Scientist: The target is a HEPN domain-containing protein from Clostridia.

Target sequence: MSLHRYAIKLNETTASAAVLKCLRLCFPNQSLSQLRTIVQTHSYLYCSDQEKDSADGLQILARLLEHLDRAHLEAELWEEWRGTPSAPWQGRPICREALVQAIQRMRDIYREVLYDTEREVEGVISPEAAADIEKEVSECFP

Starting minibinder: MKEEERDRIERFIEKHFSDDDVEYFYKNIEGRNSFESFLRYLKSNGDDKRYFKFMAYVRKIER

The predicted pose of the binder on its target:
């Protein structure tokens, strides 16, 4: 049950071909019709549940931000909370730095676990393994 | 997933996870989706380090 989330929506509501192409790269399992509706209704593109699925959700938000930047698309960033699952969401827009800090904290956790697991399994961290780990981290949390 | 890879992953779980985690895993091992069930279990507990630890090891075995 989600009580805390980060969310992103586009500033623009025009579902141009360029916008839909960008969003299809981010969300290949959503139809063009679904994506068009999300954009046109100024709805959240994605909500990252911080209570139960923050690791995967923050990865998605990080990749989404990267794709939006590359496409030169402006976005609104939100943080929302509620006291119970039946309560309405309360929230506010947040600055980019606030979301980036949350993403960075998760990236640091992932990096730490990758190095710890490598050490536990192999007994040593080779330069090759370290390079592979850093590549994996930057791909998951750009 | 190859049987050898599955055995290695099972041994990793036994060696590096808590008794409660191991018990959950073996309660669900009879299904063909036992590792997927374990992933959902790890996610639902809100412990990002344990979730990442399992993913990191699976990533290594599959390489």
């Amino acid at each position: 049950m989600s009580l805390h989330r980060y969310a992103i929506k586009l500033n623009e509501t025009t579902a141009s071909a360029a916008v839909l192409k960008c969003l299809r790269l981010c969300f290949p399992n959503q139809s063009l019709s679904q994506l068009r509706t999300i954009v046109q209704t100024h709805s959240y593109l994605y909500c990252s549940d911080q209570e139960k699925d923050s690791a995967d959700g923050l990865q998605i938000l990080a990749r989404l931000l990267e794709h939006l930047d590359r496409a030169h698309l402006e976005a609104e960033l939100w943080e929302e909370w509620r006291g119970t699952p039946s309560a309405p969401w309360q929230g506010r827009p947040i600055c980019r730095e606030a979301l980036v800090q949350a993403i960075q904290r998760m990236r640091d956790i992932y990096r730490e676990v990758l190095y710890d697991t490598e050490r536990e399994v192999e007994g040593v961290i080779s330069p090759e393994a370290a390079a592979d780990i850093e590549k994996e981290v930057s791909e998951c949390f750009p | 997933m190859k049987e050898e890879e599955r055995d290695r992953i099972e041994r990793f779980i036994e060696k590096h996870f808590s008794d409660d985690d191991v018990e959950y895993f073996y309660k669900n091992i009879e299904g063909r989706n036992s590792f997927e069930s374990f992933l959902r279990y790890l996610k639902s507990n809100g412990d990002d380090k344990r979730y990442f630890k399992f993913m990191a090891y699976v990533r290594k075995i599959e390489r």

Colleague: Every structure and binding outcome here is a computational prediction, with no assay behind it.

Scientist: What happens with the binder mutations H16F and S34P?

Colleague: His16, in helix 1, hydrogen-bonds to target Glu120, while Ser34, in helix 3, has no lasting contact. Predicted binding is improved, so this variant becomes the template for further mutations. The binder shifts, with Phe16 against target Glu120 and Val121 and Pro34 making no steady contact. Added nonpolar contact may help, but neither mutation is isolated.

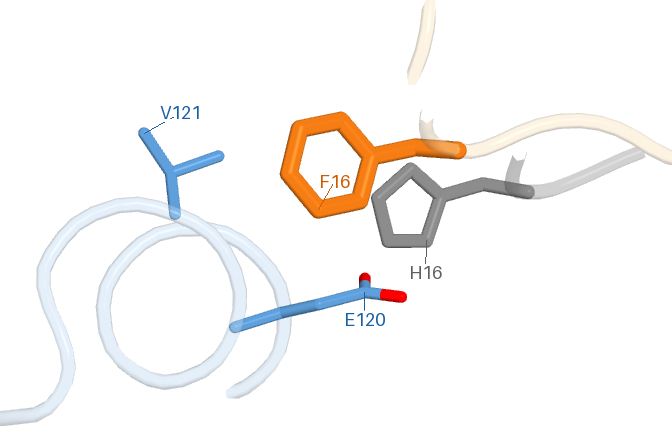
H16F beside target Glu120 and Val121, with the old side chain gray, the new one orange and target residues blue. These views use one predicted model apiece and draw its polar contacts as dashes; the discussion ignores those that don't recur across predictions.

Scientist: And R50G, K53Y and A56S, in helix 4?

Colleague: Arg50 has no steady partner, Lys53 pairs with target Glu120, and Ala56 touches target Tyr110 and Leu114. The variant outperforms in silico and becomes the template. In a shifted pose, Tyr53 lies across target Val113, Asp116 and Thr117, and Ser56 hydrogen-bonds to that threonine. A broad ring and a small hydroxyl plausibly suit this partly polar surface.

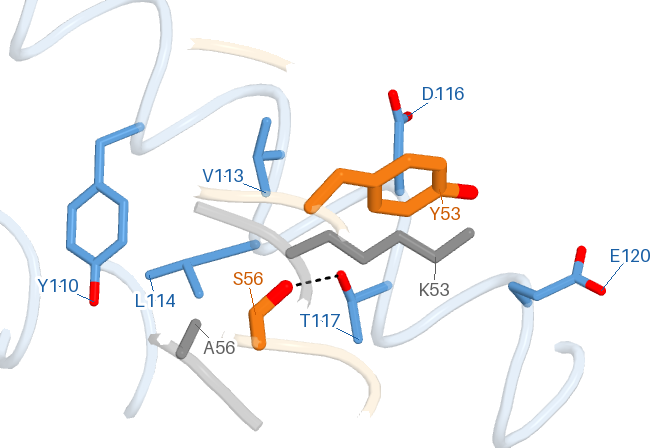
K53Y and A56S among target Tyr110, Val113, Leu114, Asp116, Thr117 and Glu120.

Scientist: What about R8A, D48L and F52V?

Colleague: Arg8 grazes target Val121. Asp48 and Phe52 both meet target Ala55 and Met106, and the ring also reaches target Ile109, Tyr110, Val113 and Phe141. Predicted binding is sharply reduced, so the template stays. No reliable pose emerges, though valine may be too short for that hydrophobic patch.

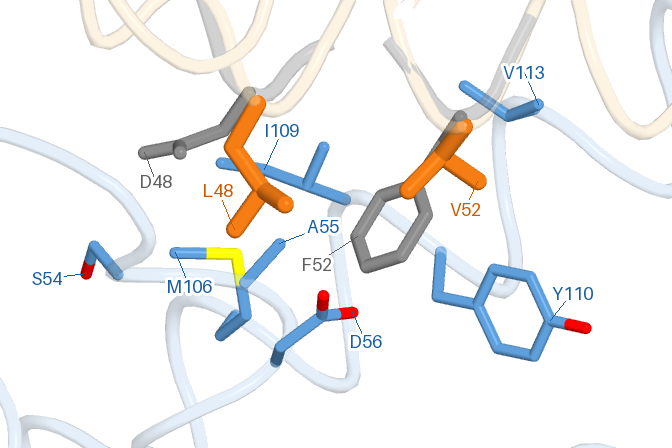
F52V and D48L laid onto the template's pose, near target Ala55, Met106, Ile109 and Tyr110.

Scientist: How do K15R, K49A and F52S fare?

Colleague: Lys15 pairs with target Glu120, Lys49 pairs with target Glu112 while resting on Ile109 and Val113, and Phe52 covers the hydrophobic patch. This variant underperforms badly in silico and cannot be placed with confidence. Stripping nonpolar surface from binder positions 49 and 52 is a likely cause.

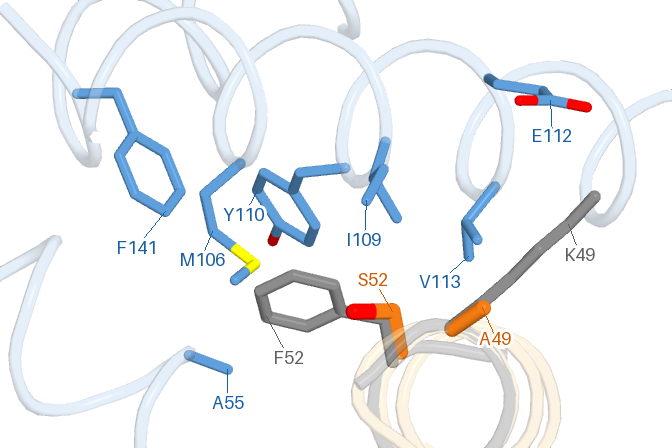
F52S and K49A laid onto the template's pose, near target Ile109, Tyr110, Glu112 and Val113.

Scientist: What does K43N do alone?

Colleague: Lys43, in helix 3, touches target Asp53 and forms a salt bridge with Asp56. The mutation is predicted to destabilize the complex greatly. Asn43 hydrogen-bonds to target Ser2 instead, the binder moves, and its Phe52 loses target Ala55 and Phe141. The lysine probably anchors this end of the interface.

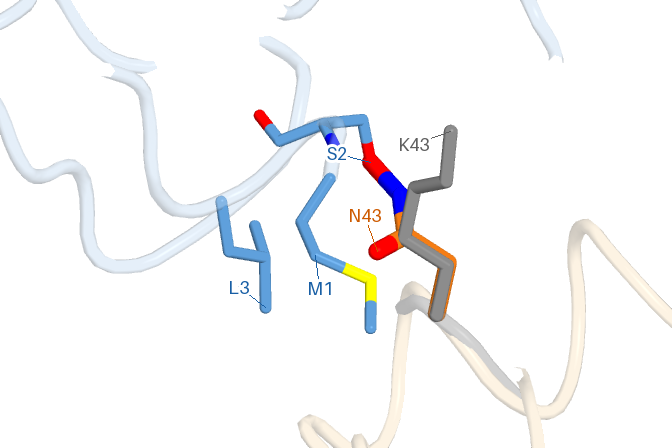
K43N near target Met1, Ser2 and Leu3, with the old binder laid onto the new pose.

Scientist: And S44K with K60R?

Colleague: Ser44 brushes target Lys52, while Lys60 lies against target Thr117 and Val121 and bridges to Glu118 and Glu122. Predicted binding is greatly reduced, with no dependable pose to explain why. Lys44 might repel the target's lysine, or arginine might fit poorly.

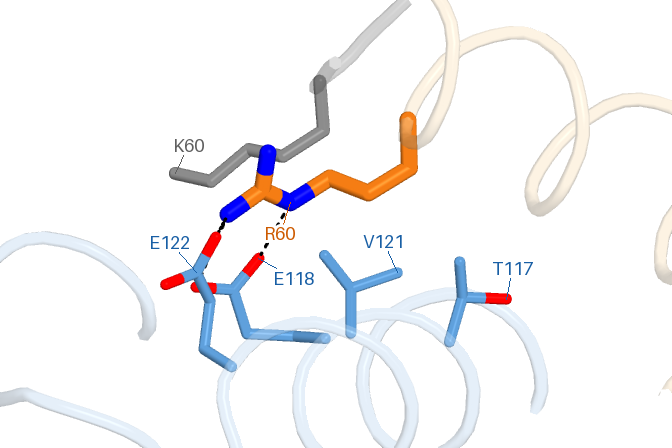
K60R with target Thr117, Glu118, Val121 and Glu122.

Scientist: What about K43Y?

Colleague: It replaces the lysine that meets target Asp53 and Asp56. The variant heavily underperforms in silico, and its placement is uncertain. A neutral ring apparently cannot stand in for the flexible, charged chain.

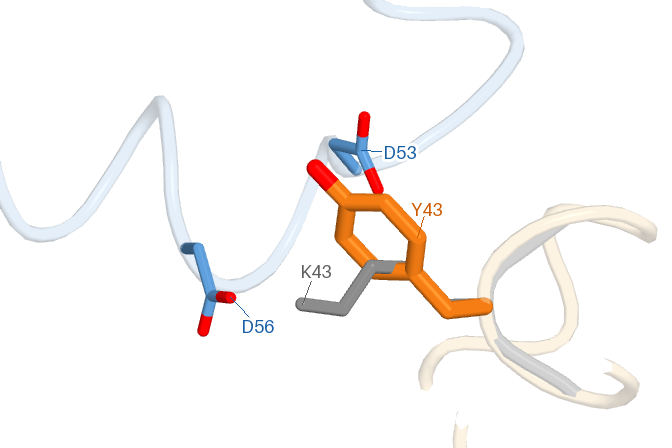
K43Y laid onto the template's pose, beside target Asp53 and Asp56.

Scientist: What follows from F16H, K49Y and M55K?

Colleague: Phe16 touches target Glu120, Lys49 meets target Ile109, Glu112 and Val113, and Met55 has no steady partner. Predicted binding is improved, making this the template. Tyr49 keeps the lysine's neighbours, trading its salt bridge for a hydrogen bond to target Asp116. His16 regains its bond to target Glu120, and Lys55 bonds to the backbone of target Ser54. Any of these bonds could contribute.

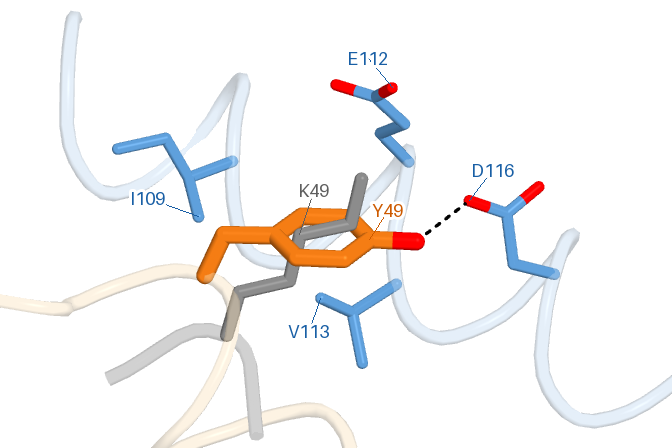
K49Y with target Ile109, Glu112, Val113 and Asp116.

Scientist: How about R8S, K43R and Y57K?

Colleague: Arg8 skims target Val121, Lys43 pairs with target Asp56, and Tyr57 rests on target Glu120 and Val121. Together the mutations are predicted to destabilize the complex severely. Arg43 keeps the salt bridge, but Lys57 makes no lasting contact, and binder Phe12, Lys15 and His16 lose contacts with target Glu120. The damage may therefore lie around that glutamate.

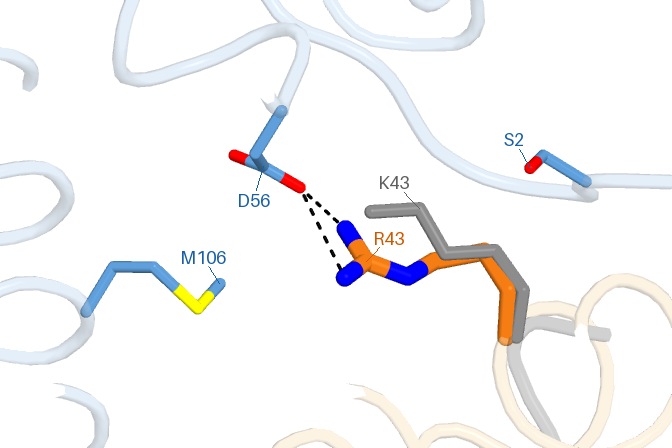
K43R with target Ser2, Asp56 and Met106.

Scientist: And F52L by itself?

Colleague: In this template, Phe52 touches target Asp56, Met106, Tyr110 and Val113. The mutation is predicted to stabilize the complex and is carried forward. Leu52 nestles against target Ala55, Tyr110 and Val113, while binder Tyr51 gains a hydrogen bond to target Asp56. Leucine seems to fill the patch while letting its neighbours settle.

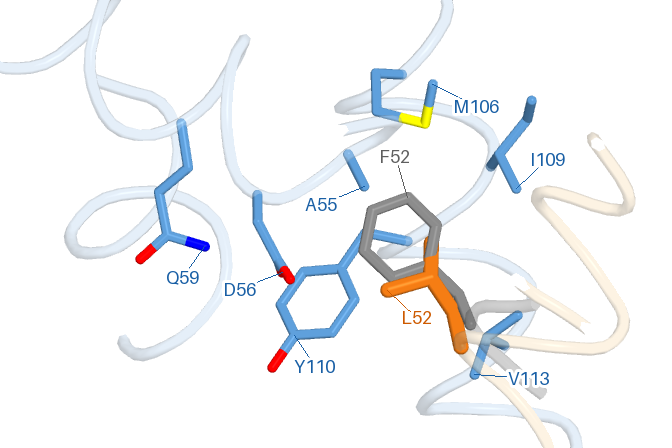
F52L among target Ala55, Asp56, Met106, Tyr110 and Val113.

Scientist: What do Y49L, Y51W and K60A do?

Colleague: Tyr49 and Tyr51 hydrogen-bond to target Asp116 and Asp56 respectively, and Lys60 pairs with target Glu118. Predicted binding is reduced by a wide margin. Leu49 hardly reaches the target, Trp51 moves to target Lys52 and Asp53, and Ala60 retains only target Val121. Binder Lys43 also loses its salt bridge, so the cost probably reflects several missing polar contacts.

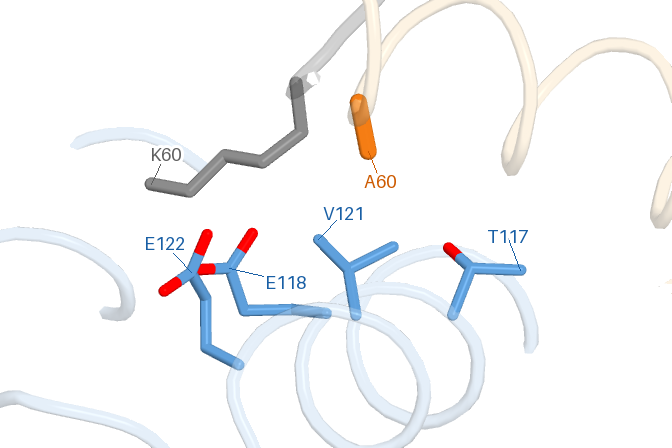
K60A with target Thr117, Glu118, Val121 and Glu122.

Scientist: And F12L, K43E and Y51H?

Colleague: Phe12 leans on target Glu120, while Lys43 and Tyr51 both hold target Asp56. The variant underperforms in silico. Leu12 preserves its contact, but Glu43 and His51 only graze the target loop around Asp53. Placing an acid near the target's aspartates is likely unfavorable.

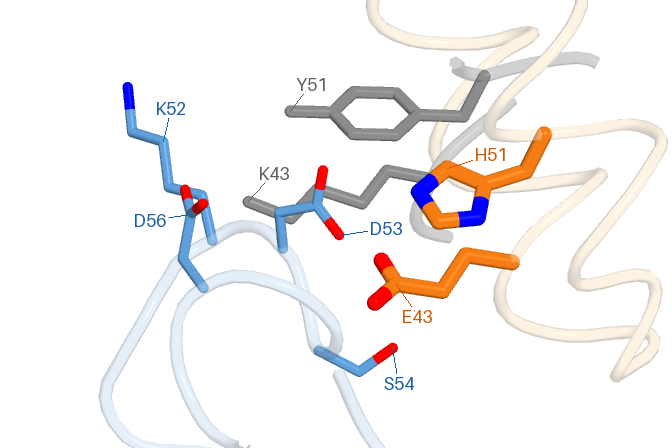
K43E and Y51H with target Lys52, Asp53, Ser54 and Asp56.

Scientist: What happens with H16F, R59K and R63I?

Colleague: His16 hydrogen-bonds to target Glu120, Arg59 pairs with target Glu136, and the terminal Arg63 with target Glu122. Predicted binding is reduced. Phe16 still touches its glutamate, but both arginine bridges vanish, as does that of binder Lys43. Since H16F earlier accompanied a gain, the lost charge pairs are the likelier explanation.

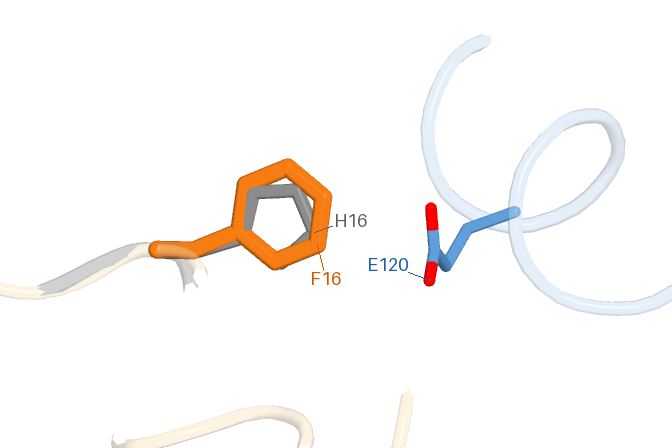
H16F beside target Glu120, with the old binder laid onto the new pose.

Scientist: How do K43Q, L52F and R63Q compare?

Colleague: Lys43 and Arg63 bridge to target Asp56 and Glu122, and Leu52 sits on target Ala55, Tyr110 and Val113. The combination is predicted to destabilize the complex. Gln43 bonds to the backbone of target Lys52, Phe52 misses the alanine, and Gln63 has no steady partner. Lost salt bridges and a poorer hydrophobic fit may both matter.

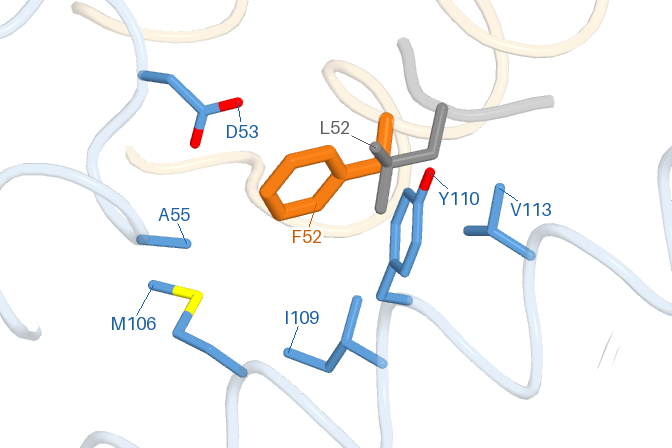
L52F among target Ala55, Met106, Ile109, Tyr110 and Val113.

Scientist: What about K43E with Y49F?

Colleague: Lys43 pairs with target Asp56, and Tyr49 hydrogen-bonds to target Asp116. In silico, the variant underperforms the template. Phe49 keeps the ring's packing but lacks the bonding hydroxyl, and Glu43 merely skims target Met1, Ser2 and Lys52. The charge reversal could account for the result, leaving the hydroxyl's value unsettled.

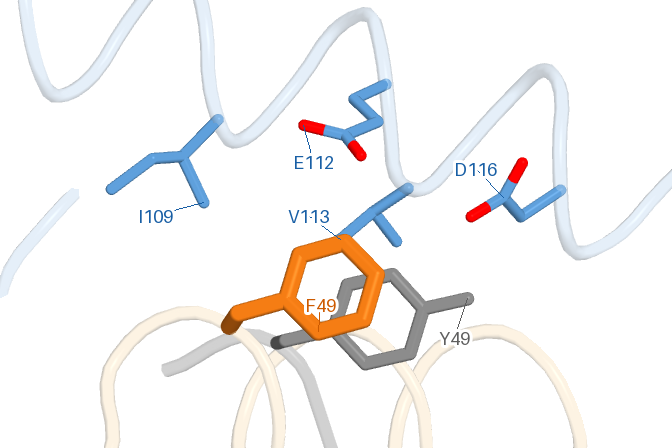
Y49F with target Ile109, Glu112, Val113 and Asp116.

Scientist: And F12H, K43H and Y53K?

Colleague: Phe12 touches target Glu120, Lys43 holds target Asp56, and Tyr53 covers target Val113, Asp116 and Thr117. Predicted binding is strongly reduced. His12 hydrogen-bonds to target Glu120 and His43 to the backbone of target Lys52, while Lys53 makes only glancing contact. The new bonds apparently cannot repay the lost salt bridge and ring packing.

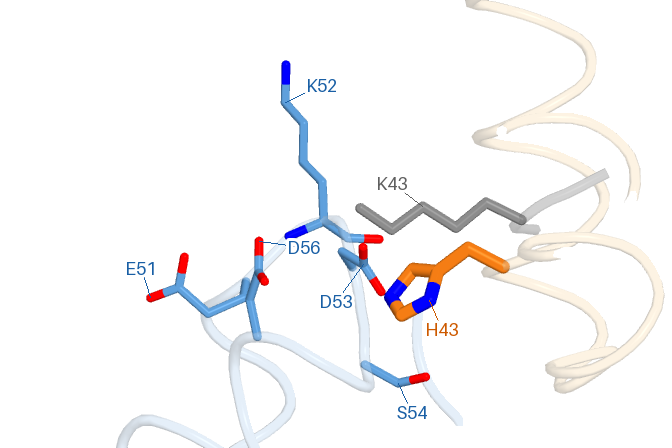
K43H with target Glu51, Lys52, Asp53, Ser54 and Asp56.

Scientist: Which design is best overall?

Colleague: The template that gains F52L, whose predicted binding is greatly improved over the start. It carries S34P, K49Y, R50G, F52L, K53Y, M55K and A56S.

Final sequence: MKEEERDRIERFIEKHFSDDDVEYFYKNIEGRNPFESFLRYLKSNGDDYGYLYFKSYVRKIER

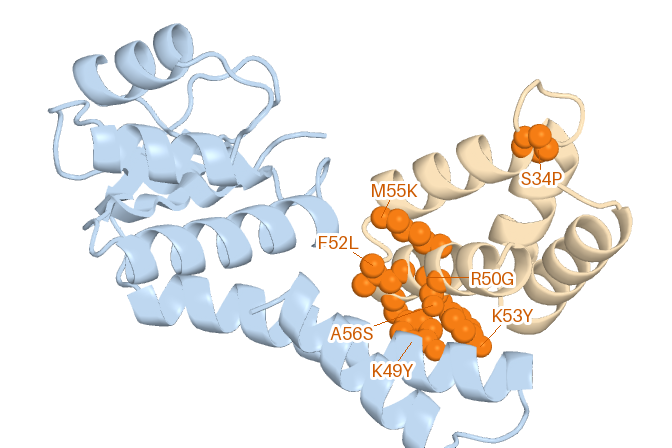
The final complex, with the target pale blue, the binder pale orange and side chains that differ from the start as orange spheres.

Scientist: So what does this target want from a binder?

Colleague: The predictions favor a hydrophobic centre on binder helix 4, bordered by partners for the target's acids. The clearest evidence supports leucine at binder position 52, against target Ala55, Tyr110 and Val113, and lysine at 43, facing target Asp56. Combined mutations suggest tyrosines at binder positions 49, 51, 53 and 57 for packing and hydrogen bonds, and a small serine at 56 beside target Thr117. They also favor keeping binder Arg59, Lys60 and Arg63 opposite target Glu136, Glu118 and Glu122.

The predictions argue against neutral or acidic residues at binder position 43, very small or polar ones at 52, and exchanging the rings at 53 or 57 for lysine. Even on this acidic surface, positive charge seems useful only where it reaches a partner.